# Side-chain swaps in a minibinder against a BrnT family toxin

The target is a bacterial BrnT family toxin.

Target sequence: MRIVDIIWRPEIIDKLSWKHGVTAEEVDQVLFGHPLFRKVQKGQIPGENVYAAFGRTESGRYLTVFFIYKQSREALVLTARDMDSSERKAYERR

Starting minibinder sequence: MKKKPKVSVKYEGNNIIFVYTDEKGNKYVLDYQKYLKNPELVSDEIIELARKIAKQLLKQGQPVYAMMVQDNLDMILEKAKKLKQ

Here is the predicted structure of the unmutated complex.
Amino acid sequence: MRIVDIIWRPEIIDKLSWKHGVTAEEVDQVLFGHPLFRKVQKGQIPGENVYAAFGRTESGRYLTVFFIYKQSREALVLTARDMDSSERKAYERR
Amino acid sequence: MKKKPKVSVKYEGNNIIFVYTDEKGNKYVLDYQKYLKNPELVSDEIIELARKIAKQLLKQGQPVYAMMVQDNLDMILEKAKKLKQ
């Protein structure tokens, strides 16, 4: 999977900061680094499914980023949070 | 015959809108942008609708959308709380 850009809605940036303590910069670092991608949910539009990206920020933080992978190869970020313990174990064993 | 409730998802550009259809076929729309822009419109009915939508999305195998609805509800409740201060 190749992501050419991130579609940011301003309210998502605010929500990530307020609710999860996650910055847009940290999401950028995960999505454009070397994450593990998994399809986690069917989308409403064929070919635009919901994915998770499991990755680490430059500071070493373990994040899960949820996004719609659009037909344009852009990621529409829905939410992000710290990995839970099972996600971290799966990521470490990749 | 009994109909099952359903949540459907609509896209308006990059805005994601949730529509709850009840057992009688009545449709209820949750547009998060409306309540972000107009937090004074937040009501107990909208709160209940959001909770029904999140629960139904989990039943439909759409947990990421359920998480979005729960997070969005928390955000609009915080904005509505600030209007009363």

All structures and outcomes here are computed predictions rather than measurements, and real binding may differ.

## Trial 1: Pro63Ile

Pro63, at the start of the binder's third helix, only grazes the target's Gln41. With Pro63Ile, the variant is predicted to match the parent sequence, here the starting design, as a binder.

Ile63 makes a backbone hydrogen bond to Gln41. Replacing proline frees a backbone amide, but the new bond may do little more than replace one to water. Pro63 stays.

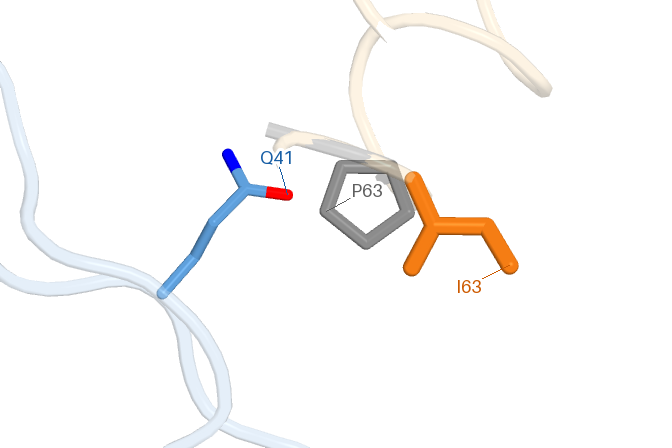
Pro63Ile beside target Gln41, with the old side chain in gray, the new one in orange and the target in blue. Only one of the repeated predictions is pictured each time, with dashes for its possible hydrogen bonds; the text counts only contacts that most of the models share.

## Trial 2: Met75Phe

Farther along the same helix, Met75 lies against the target's helical residues Asp14, Lys15 and Trp18. Met75Phe is predicted to favor binding, and it joins the parent sequence.

Phe75 has the same neighbors, so the gain probably comes from fit: a rigid ring offers Trp18 and the aliphatic stem of Lys15 a broader surface than methionine does. Elsewhere, binder Tyr11 loses touch with target Ile68, and binder Asn14 no longer rests against target Arg9.

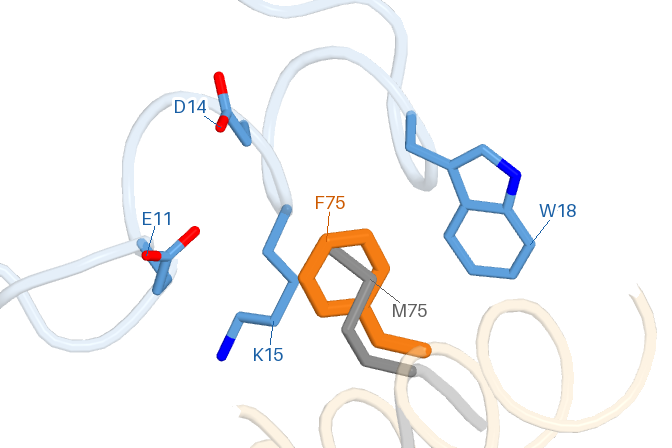
Met75Phe with target Glu11, Asp14, Lys15 and Trp18.

## Trial 3: Glu78Val

One turn on, the binder's Glu78 also leans on target Trp18. Modelled binding by the Glu78Val variant trails that of the parent sequence, so Glu78 remains.

Val78 still reaches Trp18. Binder Tyr65 loses target Val50, while binder Tyr11 and Tyr32 pick up target Ile68 and Glu11, respectively. These mixed shifts explain little, though a short, beta-branched side chain may sit poorly in this helix.

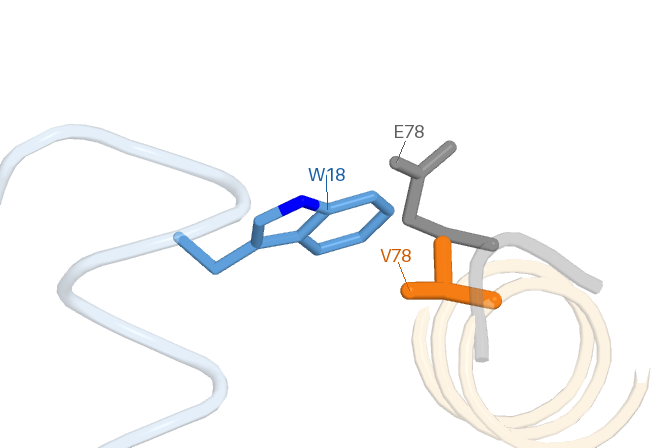
Glu78Val next to target Trp18.

## Trial 4: Leu36Gln + Met68Ile

Leu36, in the binder's first helix, touches target Glu11, and Met68, in the third, touches Leu78 on a target strand. With both swaps built in, the target is expected to find the binder a looser partner. Neither is kept.

Gln36 and Ile68 retain those partners, and binder Tyr11 regains target Ile68. The contacts do not account for the decline, and either swap could be responsible.

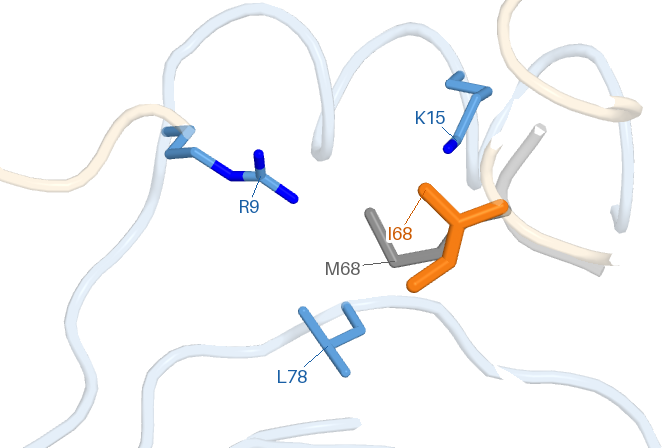
Met68Ile with target Arg9, Lys15 and Leu78.

## Trial 5: Asp71Tyr

Asp71, midway along the third helix, sits against the target's Lys15 and Lys19 and hydrogen bonds to its His20 and Thr79. If Asp71Tyr goes ahead, the parent sequence is predicted to remain the better binder, so the swap is dropped.

Tyr71 keeps only the contact with Lys15, although binder Tyr11 again reaches target Ile68. The likely cost is the loss of the hydrogen bonds and of a negative charge beside the lysines.

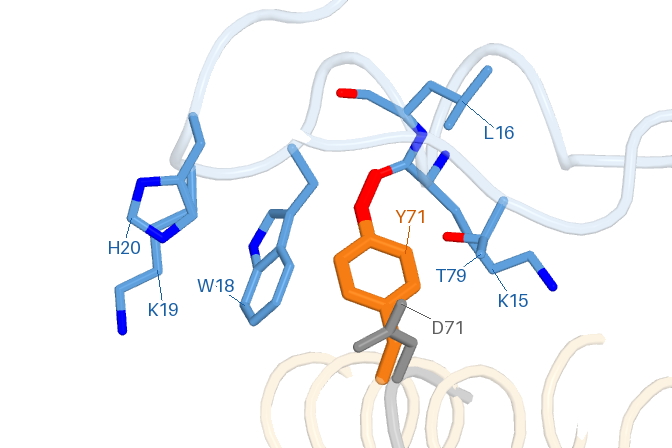
Asp71Tyr among target Lys15, Trp18, Lys19, His20 and Thr79.

## Trial 6: Asp71Glu

This swap adds a methylene to Asp71, the acid that lies by target Lys15 and Lys19 and bonds to His20 and Thr79. Asp71Glu is computed to be favorable for binding and is carried forward.

Glu71 preserves the hydrogen bonds, fits more closely against His20 and Thr79, and forms a salt bridge with Lys15. The extra reach seems to let the carboxylate engage the lysine without giving up its other partners.

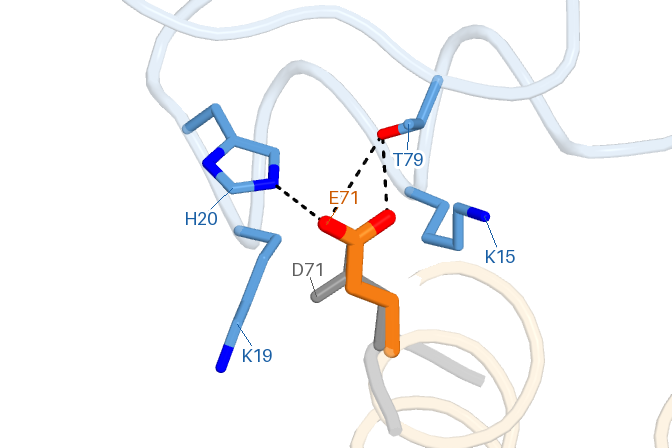
Asp71Glu with target Lys15, Lys19, His20 and Thr79.

## Trial 7: Leu36Tyr + Met68Val

The binder still has Leu36 against target Glu11 and Met68 against target Leu78. Predicted binding by the Leu36Tyr + Met68Val variant surpasses that of the parent sequence, and both swaps are adopted.

Tyr36 keeps Glu11 and extends to target Asp14, making a hydrogen bond, while Val68 still meets Leu78. Binder Tyr32 now touches Glu11, and binder Glu71 loses contact with target Lys19. The bond to Asp14 is an attractive explanation, since a tyrosine hydroxyl pairs well with a carboxylate, but neither swap is tested alone and the credit belongs to the pair.

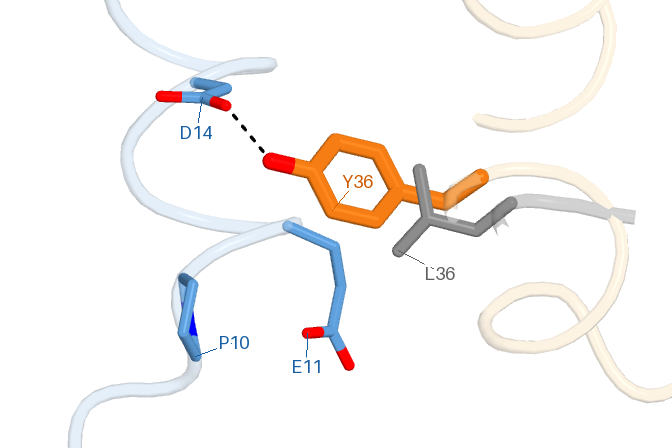
Leu36Tyr beside target Pro10, Glu11 and Asp14.

## Trial 8: Gln33Lys

Gln33, in the first helix, by now only brushes the target's Arg9 and Glu11. With Gln33Lys engineered in, the target is predicted to find the binder a tighter partner, and this variant becomes the parent sequence.

Lys33 settles against Glu11. Its binder neighbor Tyr32 gains a hydrogen bond to the Glu11 backbone and a contact with target Ile12. No salt bridge appears, so the benefit may come from general charge attraction and a better seated first helix.

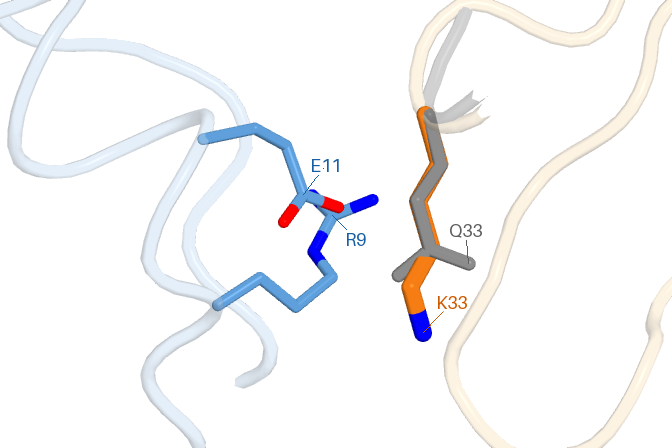
Gln33Lys near target Arg9 and Glu11.

## Trial 9: Val9Ile

Val9, on the binder's first strand, rests against Gln44 in a target loop. Making Val9Ile is expected to leave the binder level with the parent sequence.

Ile9 touches the same glutamine and nothing new, so the added carbon apparently finds little to bury. Val9 is retained.

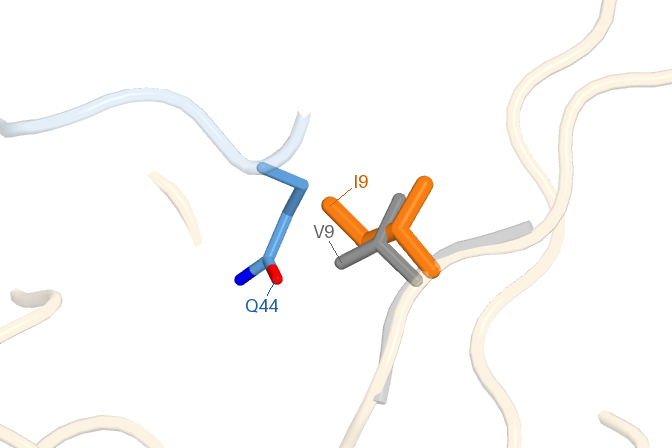
Val9Ile beside target Gln44.

## Trial 10: Tyr11Met

On the same strand, Tyr11 lies across the target's Ile45 and Ile68. Tyr11Met is predicted to be neutral for binding and is not taken up.

Met11 holds Ile45 but loses Ile68, and binder Met67 loses target Thr79. Meanwhile, target Gln44 gains a backbone hydrogen bond with binder Val9, plus packing and a hydrogen bond with binder Gln62. The gains and losses may roughly cancel.

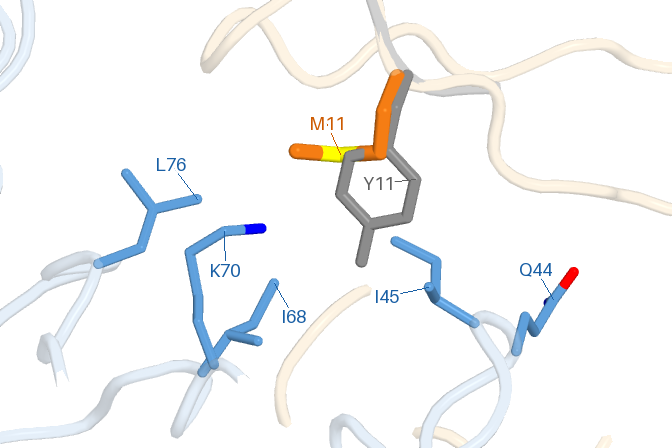
Tyr11Met with target Gln44, Ile45, Ile68, Lys70 and Leu76.

## Trial 11: Glu71His + Glu78Val

Both swaps fall in the third helix, where Glu71 pairs with target Lys15 and hydrogen bonds to His20 and Thr79, and Glu78 touches target Trp18. Computed binding by the double variant falls far behind that of the parent sequence, and both glutamates stay.

His71 touches target Lys15 and Lys19 but makes neither the salt bridge nor the hydrogen bonds. Val78 keeps Trp18, and binder Met67 loses Thr79. Glu78Val alone is unfavorable in trial 3, on an earlier parent sequence; the larger drop here suggests that dismantling the polar network adds a cost of its own.

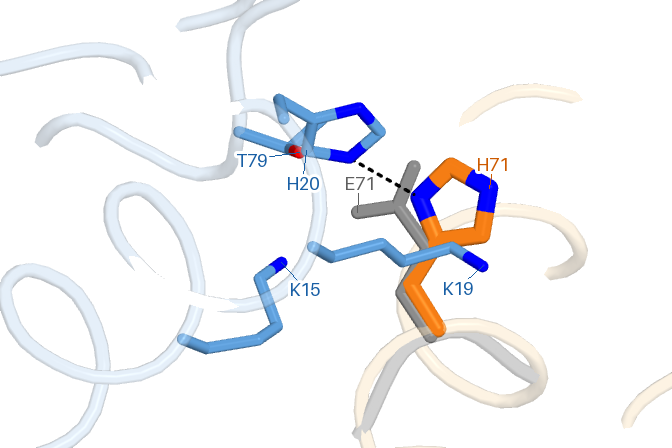
Glu71His among target Lys15, Lys19, His20 and Thr79.

## Trial 12: Tyr65Phe

Tyr65, early in the third helix, contacts target Gln41, Gln44 and Val50 and makes a backbone hydrogen bond to Gln41. Given Tyr65Phe, the target is expected to find the binder an essentially unchanged partner, so Tyr65 stays.

Phe65 keeps the backbone bond and the contacts with Gln41 and Val50, trading Gln44 for target Ile68 and Leu78. The hydroxyl appears dispensable, perhaps because nonpolar packing makes up for it.

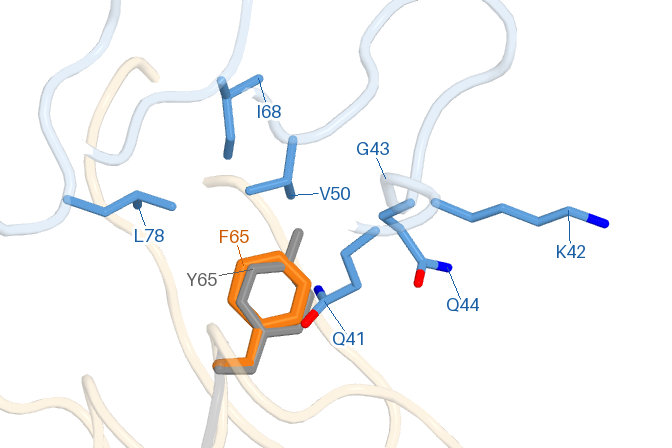
Tyr65Phe with target Gln41, Gln44, Val50, Ile68 and Leu78.

## Trial 13: Asn14Tyr

Asn14, in the loop between the binder's first two strands, touches target Ile7 and Leu76. If Asn14Tyr is made, the variant is predicted to bind about as well as the parent sequence, which stands.

Tyr14 meets the same residues, while binder Tyr32 slips off target Ile12. The larger ring finds no new partner, which may be why it adds nothing overall.

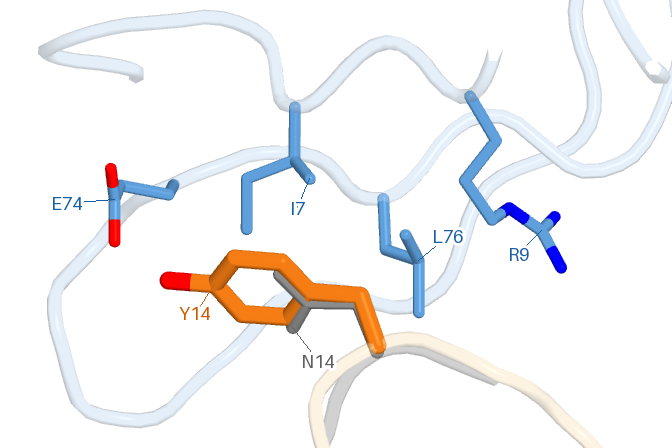
Asn14Tyr near target Ile7, Arg9, Glu74 and Leu76.

## Trial 14: Val9Leu + Glu71Arg

Val9 on the first strand touches target Gln44, while Glu71 ties the third helix to target Lys15, His20 and Thr79. Val9Leu + Glu71Arg is predicted to be strongly unfavorable for binding, and both swaps are discarded.

Leu9 stays on Gln44 and adds a backbone hydrogen bond to it. Arg71 still hydrogen bonds to His20 and Thr79, and also to the backbone of target Ala80, but it loses the salt bridge and brings positive charge against target Lys15 and Arg81. In the binder's first helix, Tyr32 loses its bond to target Glu11 and its contact with Ile12, and Lys33 leaves Glu11. Charge repulsion is the likeliest cause, although a contribution from Val9Leu cannot be excluded.

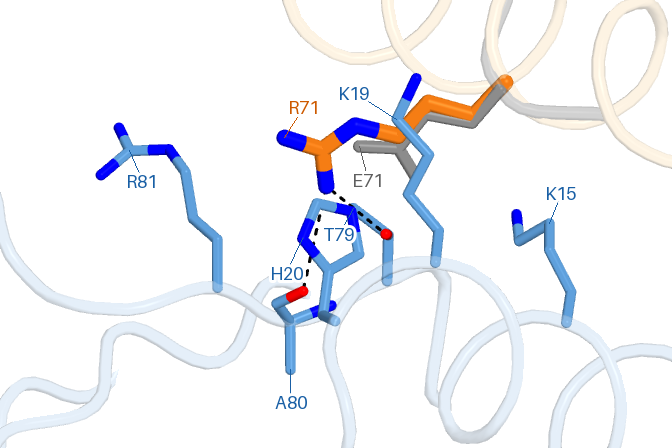
Glu71Arg with target Lys15, His20, Thr79, Ala80 and Arg81.

## Trial 15: Asn72Glu

Asn72, in the third helix, hydrogen bonds to target Lys15. Modelled binding by the Asn72Glu variant is weaker than that of the parent sequence, so Asn72 is kept.

Glu72 forms salt bridges with target Arg9 and Lys15, and binder Phe75 gains a contact with target Glu11. However, binder Tyr32 loses its hold on target Glu11 and Ile12, including the backbone hydrogen bond. The new ion pairs may not repay that disturbance of the first helix.

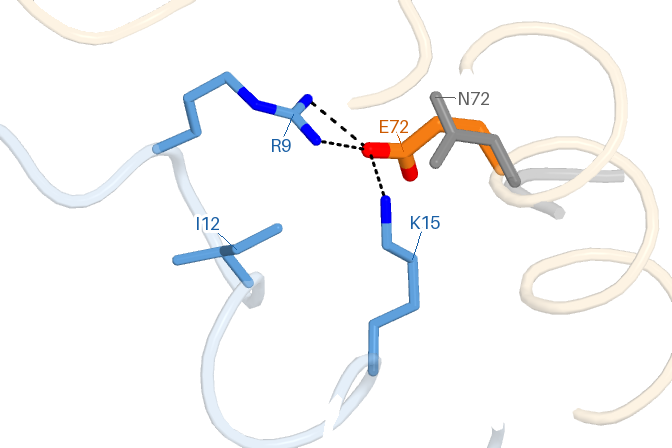
Asn72Glu beside target Arg9, Ile12 and Lys15.

## Trial 16: Glu78Gln

Glu78 lies against target Trp18, and this swap removes its charge while preserving its shape. With Glu78Gln, the target is predicted to find the binder much the same partner, and the parent sequence is unchanged.

Gln78 keeps the Trp18 contact. Taken with the valine result, this suggests that length or helix preference matters more here than charge.

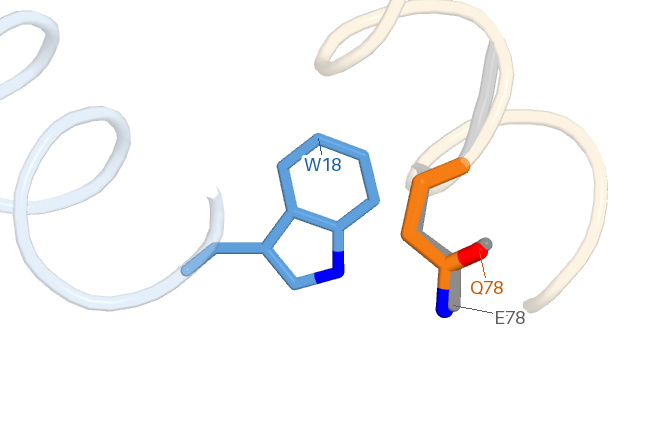
Glu78Gln next to target Trp18.

## The best design and what the target wants

The best design comes from trial 8 and carries Gln33Lys + Leu36Tyr + Met68Val + Asp71Glu + Met75Phe. It is predicted to be a far better binder than the starting design, and its interface is modelled with confidence.

Final sequence: MKKKPKVSVKYEGNNIIFVYTDEKGNKYVLDYKKYYKNPELVSDEIIELARKIAKQLLKQGQPVYAMVVQENLDFILEKAKKLKQ

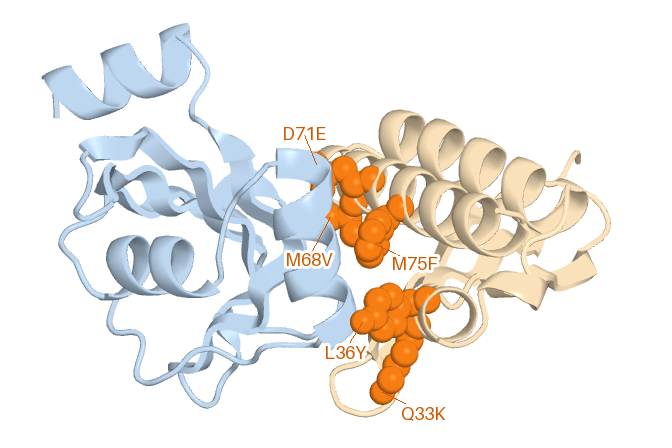
The final complex, with the target in pale blue, the binder in pale orange and the side chains that differ from the start as orange spheres.

The predictions favor an interface built around the binder's third helix. The clearest preference is for an acid at position 71, ideally glutamate, which reaches target Lys15, His20 and Thr79 together. Phenylalanine is preferred to methionine at position 75, against target Asp14, Lys15 and Trp18. Nearby, binder Asn72 bonds to Lys15, and the untested Asp74 pairs with target Lys19. At binder position 78, glutamate and glutamine serve about equally.

Earlier in that helix, Val64, Tyr65, Met67 and Val68 cover the target's nonpolar strand residues Val50, Phe66 and Leu78, with backbone hydrogen bonds to its Gln41. Either tyrosine or phenylalanine suits position 65. The binder's first helix adds a grip around target Glu11, Ile12 and Asp14, where the predictions favor Lys33, a well seated Tyr32, and Tyr36 in combination with Val68. The swaps tried singly at binder positions 9, 11, 14 and 63 make little difference.

The predictions argue against tyrosine at position 71 and, on the evidence of paired swaps, histidine or arginine there. They also disfavor valine at 78, glutamate at 72, and Gln36 together with Ile68. A new hydrogen bond or salt bridge is not enough by itself: the favored designs keep the carboxylate network at position 71 intact and both helices seated on the target.